The target was a methylated-DNA–[protein]-cysteine S-methyltransferase from Betaproteobacteria, with the sequence: MRTPAQGYSDASFDAVIAFPAMRVAVRTRGATVTAIVYLPPEVPVMAPRNRLAERAARQIERYRADPDTVFDLPLQRCGTPFQRDVWRALERIPRGQTRSYGALARSLGTAARAVGQACGENRFPVVIPCHRVVAASGIGGFAHARGGYLLEAKRWLLAHERAL

The starting design was an 85-residue minibinder, with the sequence: SIAEEIAALKELLQFLAELYADLFELFREEAAERRAQADDDDDDDYDEYDPRTEEEERILEEVHGAMKKVKARIDELEAERRRRQ

Co-folded model of the target and the binder:
Amino acid sequence: MRTPAQGYSDASFDAVIAFPAMRVAVRTRGATVTAIVYLPPEVPVMAPRNRLAERAARQIERYRADPDTVFDLPLQRCGTPFQRDVWRALERIPRGQTRSYGALARSLGTAARAVGQACGENRFPVVIPCHRVVAASGIGGFAHARGGYLLEAKRWLLAHERAL
Amino acid sequence: SIAEEIAALKELLQFLAELYADLFELFREEAAERRAQADDDDDDDYDEYDPRTEEEERILEEVHGAMKKVKARIDELEAERRRRQ
């Protein structure tokens, strides 16, 4: 079997932070944050295992207390050029506001389905605020789900930001 | 002992959490591959949803359900341990 050499016993997460509706897990490698992942609220919290994970956890915990927190983290470059265009547009949505998938798509010159897919592929939720995009008819899906803890997480994040 | 049972259950919960995350990512990738081969006519009312198969949804729900049961058992044992102290 492939040794999980790139993270064998530590192939999992380098920090897990509690939020009311979910856990926010962080993966790091070297000098970059490689993933932020929503997990069910039953997942145990985990103290940061390295200095970058500690920095990320501190900022995420600050955001949990103050939705106006500005994130400053070295995120791994990923995604297609189009996905990155969408993610940059997400970063321009101010706290307390939302956009529909269609409105964002119109501003990017693309279709709402393509925007929704790119939002769902966001590797750094919370830091890149994909929760601020909603359907025209309501809150919509989140992280490729329409229910369960992920939708509750989206509701919590929007309420926390006073965007509901 | 209660403490040993709690520790074992916490290790199981951690394993289930990692399994959940791995499966979620796998199913996201498989859904994306199915989407790449589909021809859709979408408009402004799309949302952030990428359909998993019914089987994939069932598997994720089973793992999450197991996590809920393990967490509930841990909580029961921790409460019992506190009552004995």
């Amino acid at each position: 079997m492939r040794t999980p050499a790139q993270g064998y016993s530590d192939a999992s997460f380098d920090a897990v932070i509690a939020f009311p509706a979910m856990r926010v897990a962080v993966r790091t490698r070297g000098a970059t944050v490689t993933a932020i992942v929503y997990l069910p609220p039953e997942v145990p919290v985990m103290a940061p295992r390295n200095r970058l994970a500690e920095r990320a956890a501190r900022q995420i915990e600050r955001y949990r207390a103050d939705p106006d927190t500005v994130f400053d983290l070295p995120l791994q470059r990923c995604g297609t050029p189009f996905q990155r265009d969408v993610w940059r547009a997400l970063e321009r949505i101010p706290r307390g506001q939302t956009r529909s998938y269609g409105a964002l798509a119109r501003s990017l010159g693309t279709a709402a389905r393509a925007v929704g897919q790119a939002c769902g592929e966001n590797r750094f939720p919370v830091v890149i605020p994909c929760h601020r995009v909603v359907a025209a008819s309501g809150i919509g899906g989140f992280a490729h789900a329409r229910g369960g803890y992920l939708l509750e997480a989206k509701r919590w994040l929007l309420a926390h930001e006073r965007a509901l | 002992s209660i403490a040993e049972e709690i520790a074992a259950l916490k290790e199981l919960l951690q394993f289930l959490a990692e399994l959940y995350a791995d499966l979620f990512e796998l199913f996201r990738e498989e859904a994306a591959e199915r989407r790449a081969q589909a021809d859709d006519d979408d408009d402004d009312d799309y949302d952030e949803y990428d359909p998993r198969t019914e089987e994939e949804e069932r598997i994720l729900e089973e793992v999450h359900g197991a996590m809920k049961k393990v967490k509930a058992r841990i909580d029961e044992l921790e409460a019992e341990r506190r009552r004995r102290q």

The binder met the site with two helices and the loop between them. The helices lay against a largely nonpolar target patch formed by Phe13, Pro40, Val43, Pro44 and Tyr149, with Glu42 alongside. The acidic binder loop reached the target helix bearing Arg113 and Gln117 and the target loop from Gly141 to Arg146. All structures and binding effects were evaluated in silico, and none was measured. Each substitution was made in the binder, and each mutant was compared with the parent sequence, meaning the best design up to that point.

The first mutant carried p.Asp47Ala and p.Tyr49Thr in the loop. Asp47 had hydrogen-bonded to the backbone of target Gly141, and Tyr49 had rested against target His144, Ala145 and Arg146. With these substitutions, the binder was predicted to bind about as tightly, so the parent sequence was kept. Ala47 touched target Gly140, while Thr49 retained only His144, suggesting that neither original side chain was essential.

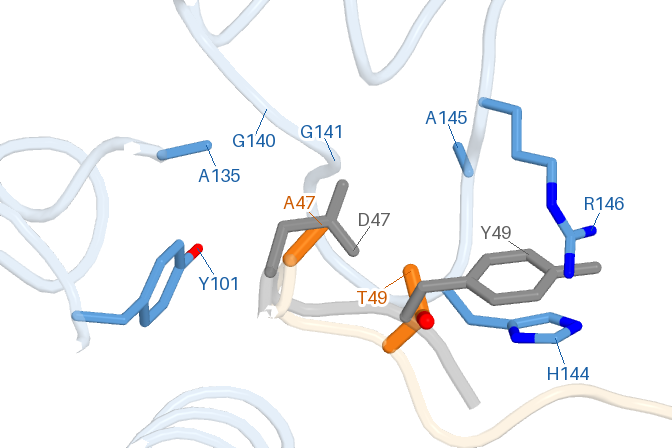
The substitutions p.Asp47Ala and p.Tyr49Thr near target Gly140, Gly141 and His144, with old side chains in gray, new ones in orange and target residues in blue. The close-ups each come from a single predicted structure, whose polar contacts are dashed; a bond that most other predictions lack is treated as absent in the text.

Next, p.Asp40His and p.Asp47Asn replaced loop aspartates that had contacted target Arg113 and Gly141, respectively. The modelled interaction was essentially undisturbed, and neither change was retained. Both new residues lacked steady target contacts, but binder Asp50 gained a salt bridge to target Arg146 and binder Pro51 met target His144, which may have compensated.

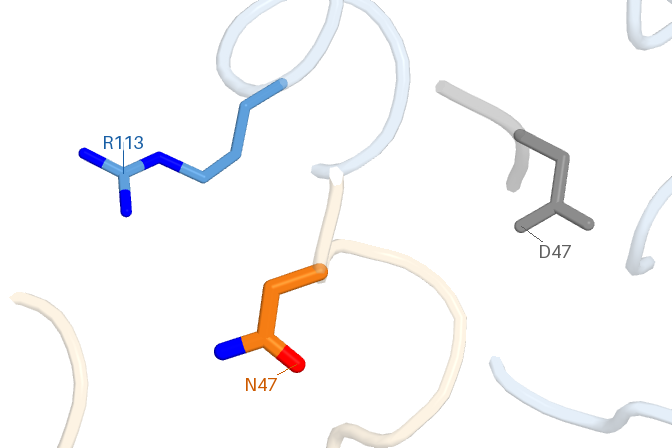
The substitution p.Asp47Asn with target Arg113, the old binder overlaid on the new pose.

Another mutant combined p.Glu25Thr, at a helix 1 position with no steady target partner, and p.Asp40Thr, where the aspartate had leaned on target Arg113. This binder ended up binding worse in the prediction and was discarded. Thr25 found no lasting contact, Thr40 only grazed Arg113, and binder Glu48 lost target Phe142. Since Asp40 had just been replaced without evident cost, position 25 was a plausible cause, although the contacts did not settle this.

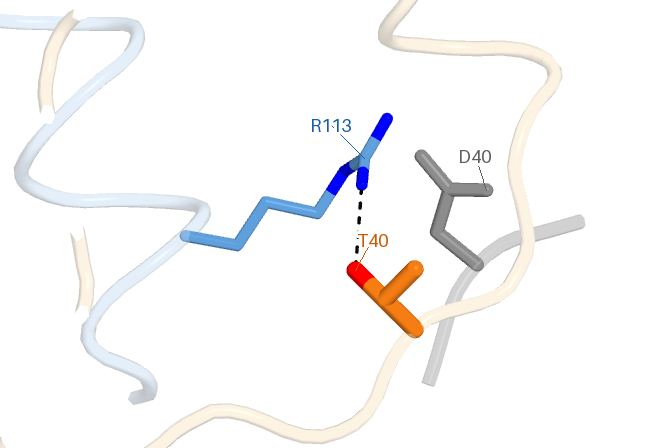
The substitution p.Asp40Thr beside target Arg113.

The substitutions p.Tyr20Ile and p.Arg35Leu both lay in helix 1. Tyr20 had touched target Pro40 and Tyr149, while Arg35 had hydrogen-bonded to target Gln117 close to the like charge of target Arg113. In the model, the pair rendered the binder neither noticeably more nor less sticky, and it was not kept. The pose shifted, with Ile20 holding only Pro40 and Leu35 lying against Arg113 and Gln117. Relief of charge repulsion may have balanced the lost contacts.

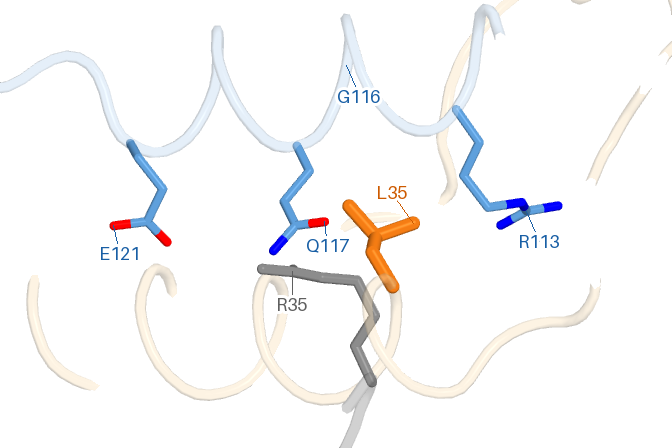
The substitution p.Arg35Leu with target Arg113, Gly116, Gln117 and Glu121.

In helix 2, p.Met67Phe replaced a methionine that had rested on target Pro40. This substitution within the binding region was predicted to strongly disfavor binding and was rejected. The binder could no longer be placed reliably on the target, so its new contacts were unknown. A rigid ring perhaps could not fit where the flexible methionine had.

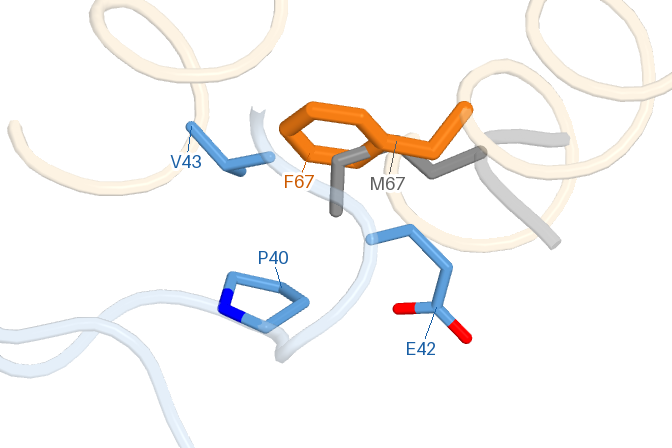
The substitution p.Met67Phe with target Pro40, Glu42 and Val43.

The pair p.Phe24Thr and p.Arg28Ser shortened side chains in helix 1. Phe24 had contacted target Leu150. Arg28 had formed a salt bridge with target Glu121 and a hydrogen bond to the Gly120 backbone, while sitting near the target's positive Arg123. With both changes, computed binding appeared about as tight, and the parent sequence stood. Thr24 had no steady partner and Ser28 merely brushed target His144, while binder Tyr49 took over target Tyr101 and Cys119 from binder Glu48. Loop adjustment and reduced repulsion may have offset the losses.

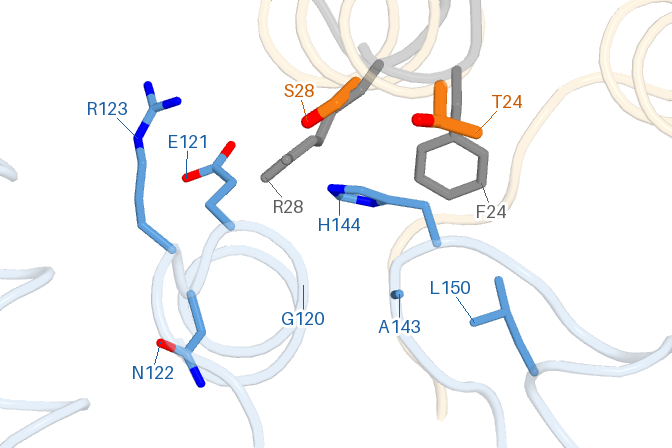
The substitutions p.Arg28Ser and p.Phe24Thr with target Glu121, Arg123, His144 and Leu150.

The following mutant joined p.Glu18His, at a helix 1 residue touching target Ser12, to p.Met67Phe beside target Pro40. Due to this pair, the predicted interaction was severely undermined, and the mutant was dropped. Again no trustworthy pose emerged. Phe67 alone had been enough to do this, so little could be learned about His18.

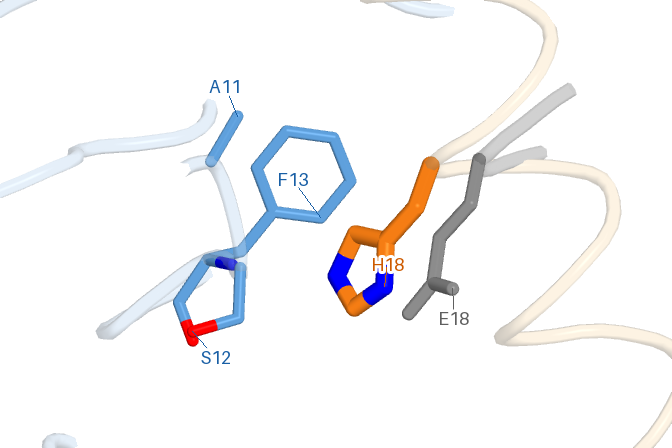
The substitution p.Glu18His with target Ala11, Ser12 and Phe13.

In the loop, p.Arg52Phe replaced an arginine that had hydrogen-bonded to the backbone of target His144. The binder ended up with better predicted binding, and this mutant became the parent sequence. Phe52 packed against His144, and their backbones formed a hydrogen bond. The pose shifted, bringing binder His64 onto target Tyr149 and binder Met67 onto target Val43, although binder Glu48 lost its hydrogen bond to target Tyr101. The aromatic ring probably helped seat the two loops together.

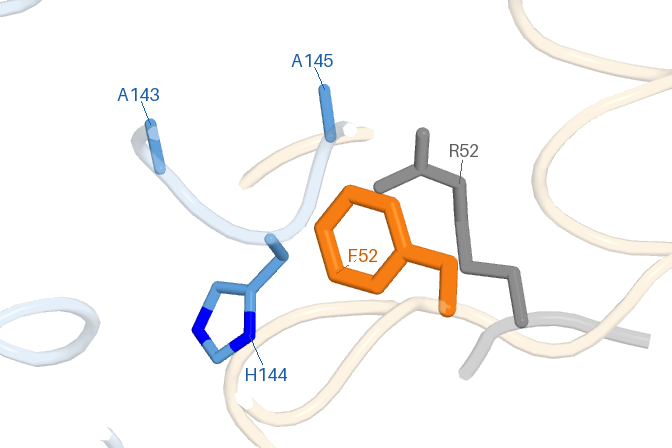
The substitution p.Arg52Phe with target Ala143, His144 and Ala145.

On that background, p.Lys71Gly removed a helix 2 side chain that had lain against target Glu42. It rendered the modelled binder far less sticky toward the target, so lysine stayed. Gly71 made no steady contact, and both the backbone bond of binder Phe52 and the contact of binder Met67 with target Val43 disappeared. Glycine likely loosened the helix, besides removing packing and positive charge next to an acidic residue.

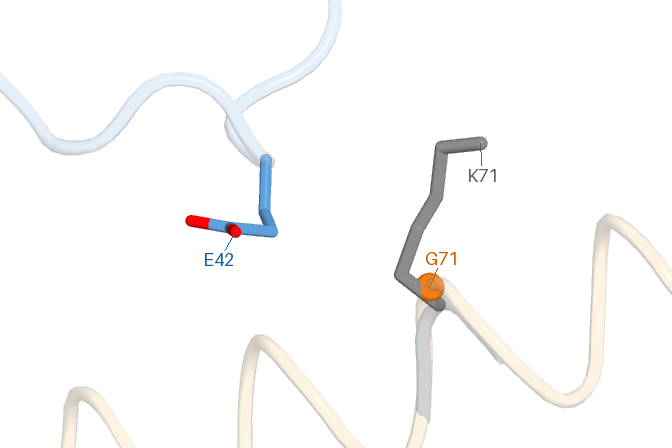
The substitution p.Lys71Gly beside target Glu42.

Then came p.Glu25Gln with p.Asp41Asn. In the current parent sequence, Glu25 formed a salt bridge with target Arg123, whereas loop residue Asp41 had no steady partner. The pair disfavored binding in the calculation and was set aside. Neither amide engaged the target, and binder Phe52 again lost its backbone bond. The missing salt bridge was the likeliest cause, although Glu25 had not been changed alone.

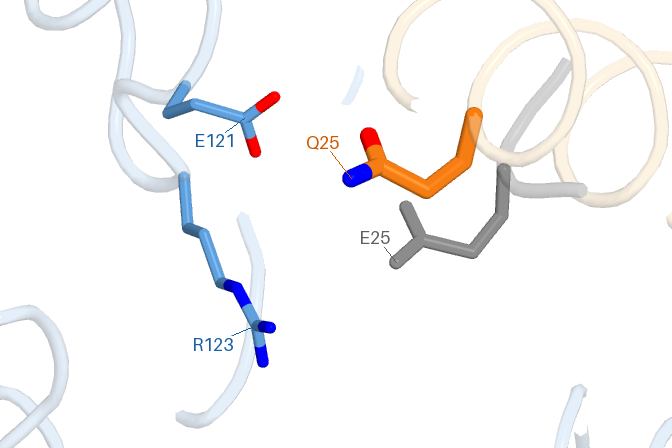
The substitution p.Glu25Gln with target Glu121 and Arg123.

The next mutant paired p.Ala17Val, at a helix 1 contact with target Val43, and p.Asp41Gly, at the unengaged loop position. With these, the binder was expected to bind about as tightly, and neither was carried forward. Val17 still met Val43, Gly41 remained unengaged, and binder Glu57 gained a hydrogen bond to the backbone of target Arg146. Position 17 apparently accepted a little more bulk, and the charge at 41 seemed dispensable.

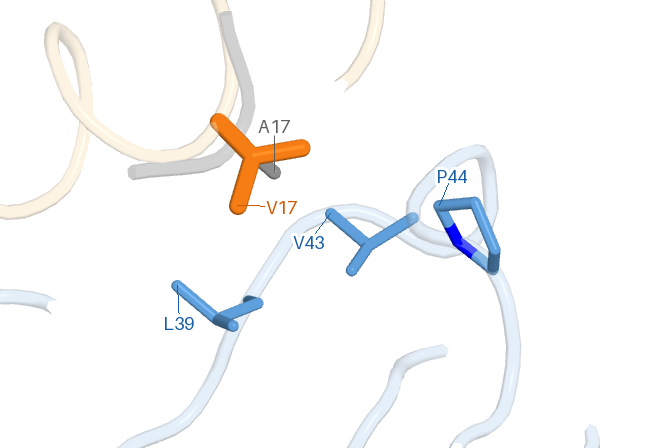
The substitution p.Ala17Val with target Leu39, Val43 and Pro44.

The pair p.Phe52Leu and p.Lys68Arg altered the ring against target His144 and a helix 2 lysine against target Glu42. Due to these changes, the computed interaction was undermined, and the parent sequence was retained. Arg68 still contacted Glu42, but Leu52 scarcely reached His144, and the backbone hydrogen bonds from binder positions 50 and 52 to that histidine were lost. This suggested that a flat ring mattered more than hydrophobicity alone, though Arg68 may have contributed.

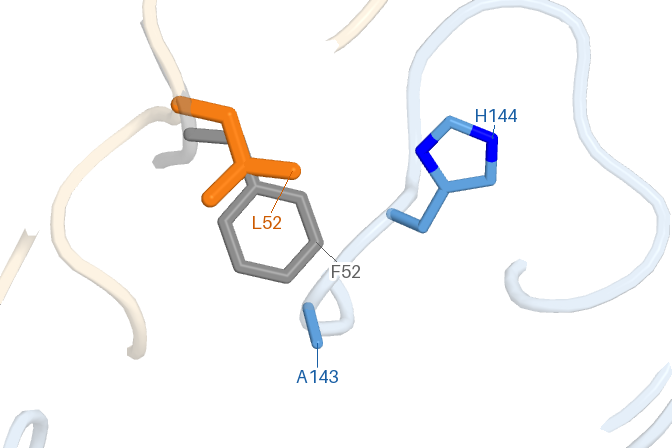
The substitution p.Phe52Leu with target Ala143 and His144.

Early in helix 1, p.Glu11Leu accompanied p.Gln14Trp. Glu11 had made no steady target contact, and Gln14 had only skimmed target Pro44 and Met46. This binder ended up binding better in the model and became the parent sequence. Leu11 stayed unengaged, while Trp14 spread across target Phe13, Val16, Val43, Pro44 and Met46. Covering this nonpolar surface with a broad indole ring was the probable source of the gain, although the substitutions were not tested separately.

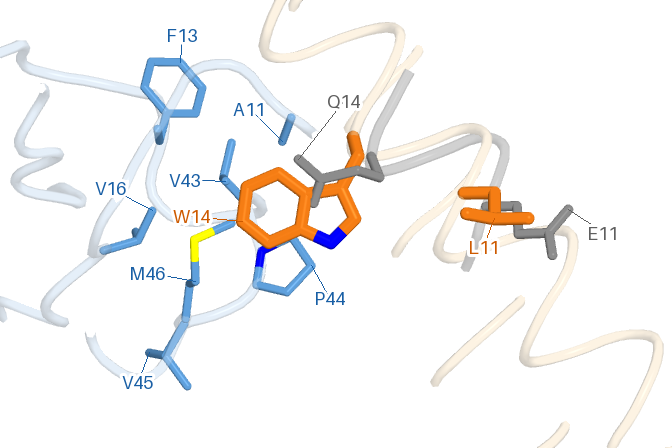
The substitutions p.Gln14Trp and p.Glu11Leu with target Phe13, Val16, Val43, Pro44 and Met46.

The substitutions p.Arg35Phe and p.Met67Ile revisited residues that by then rested on target Gln117 and Pro40, respectively. Together they were predicted to render the binder stickier, and both entered the parent sequence. Phe35 lay across target Arg113, Ala114 and Gln117, Ile67 contacted target Glu42 and Val43, and binder Asp22 gained a salt bridge to target Arg27. An aromatic face plausibly suited Arg113 better than another positive charge, and compact isoleucine seemed to fit where phenylalanine had not. The earlier Leu35 mutant had shown no gain, so removing the charge might not have sufficed, but neither substitution could be credited alone.

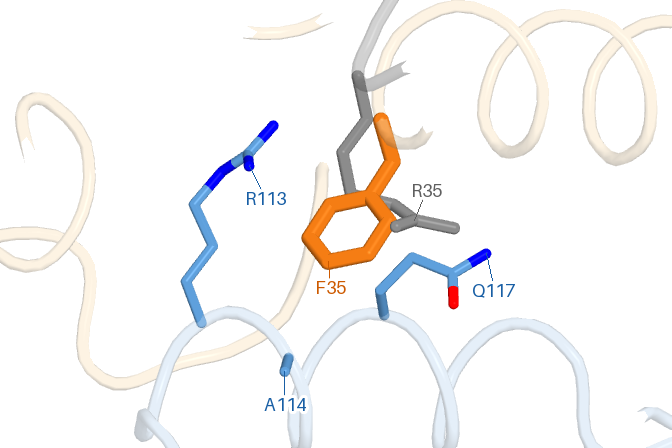
The substitution p.Arg35Phe with target Arg113, Ala114 and Gln117.

Also in helix 1, p.Glu18Gly was combined with p.Ala32Ser. Glu18 had by then formed a salt bridge with target Arg2, and Ala32 had lightly touched target Gln117 and Glu121. The pair had a roughly neutral influence on predicted binding and was not adopted. Gly18 only grazed target Ser12 and Phe13, and Ser32 kept the same light contacts, so that salt bridge apparently contributed little.

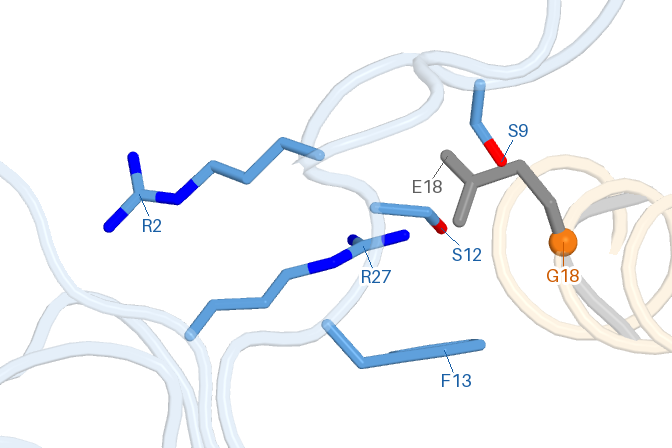
The substitution p.Glu18Gly with target Arg2, Ser12, Phe13 and Arg27.

The best design overall carried p.Glu11Leu, p.Gln14Trp, p.Arg35Phe, p.Arg52Phe and p.Met67Ile. It was predicted to bind far better than the starting design, with a confidently modelled interface, and its sequence was: SIAEEIAALKLLLWFLAELYADLFELFREEAAERFAQADDDDDDDYDEYDPFTEEEERILEEVHGAIKKVKARIDELEAERRRRQ

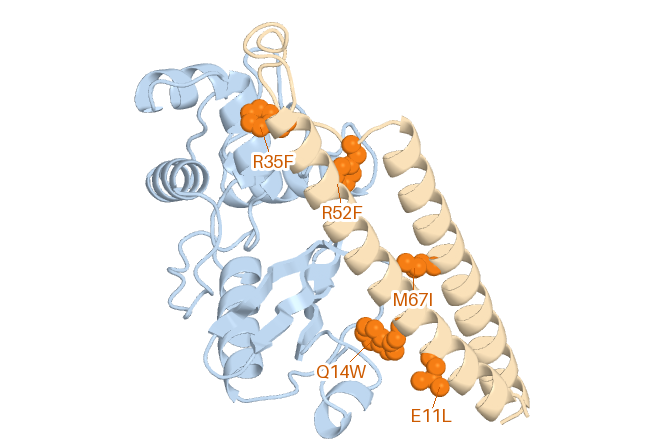
The whole final complex, with the target in pale blue, the binder in pale orange and side chains that differed from the start as orange spheres.

Taken together, the predictions favored aromatic binder side chains on separate parts of this target: tryptophan at 14 over the nonpolar patch around target Phe13 and Pro44, phenylalanine at 35 against target Arg113 and Gln117, and phenylalanine at 52 against target His144. Of these, only Phe52 was supported by a single substitution. They also favored a medium-sized aliphatic residue at 67, lysine at 71 beside target Glu42, and probably an acidic residue at 25 facing target Arg123. Binder positions 17, 18, 20, 24, 28, 47 and 49 tolerated change in at least one paired mutant. The choices to avoid, according to the predictions, were phenylalanine at 67, glycine at 71 and, less certainly, leucine at 52 or loss of the charge at 25.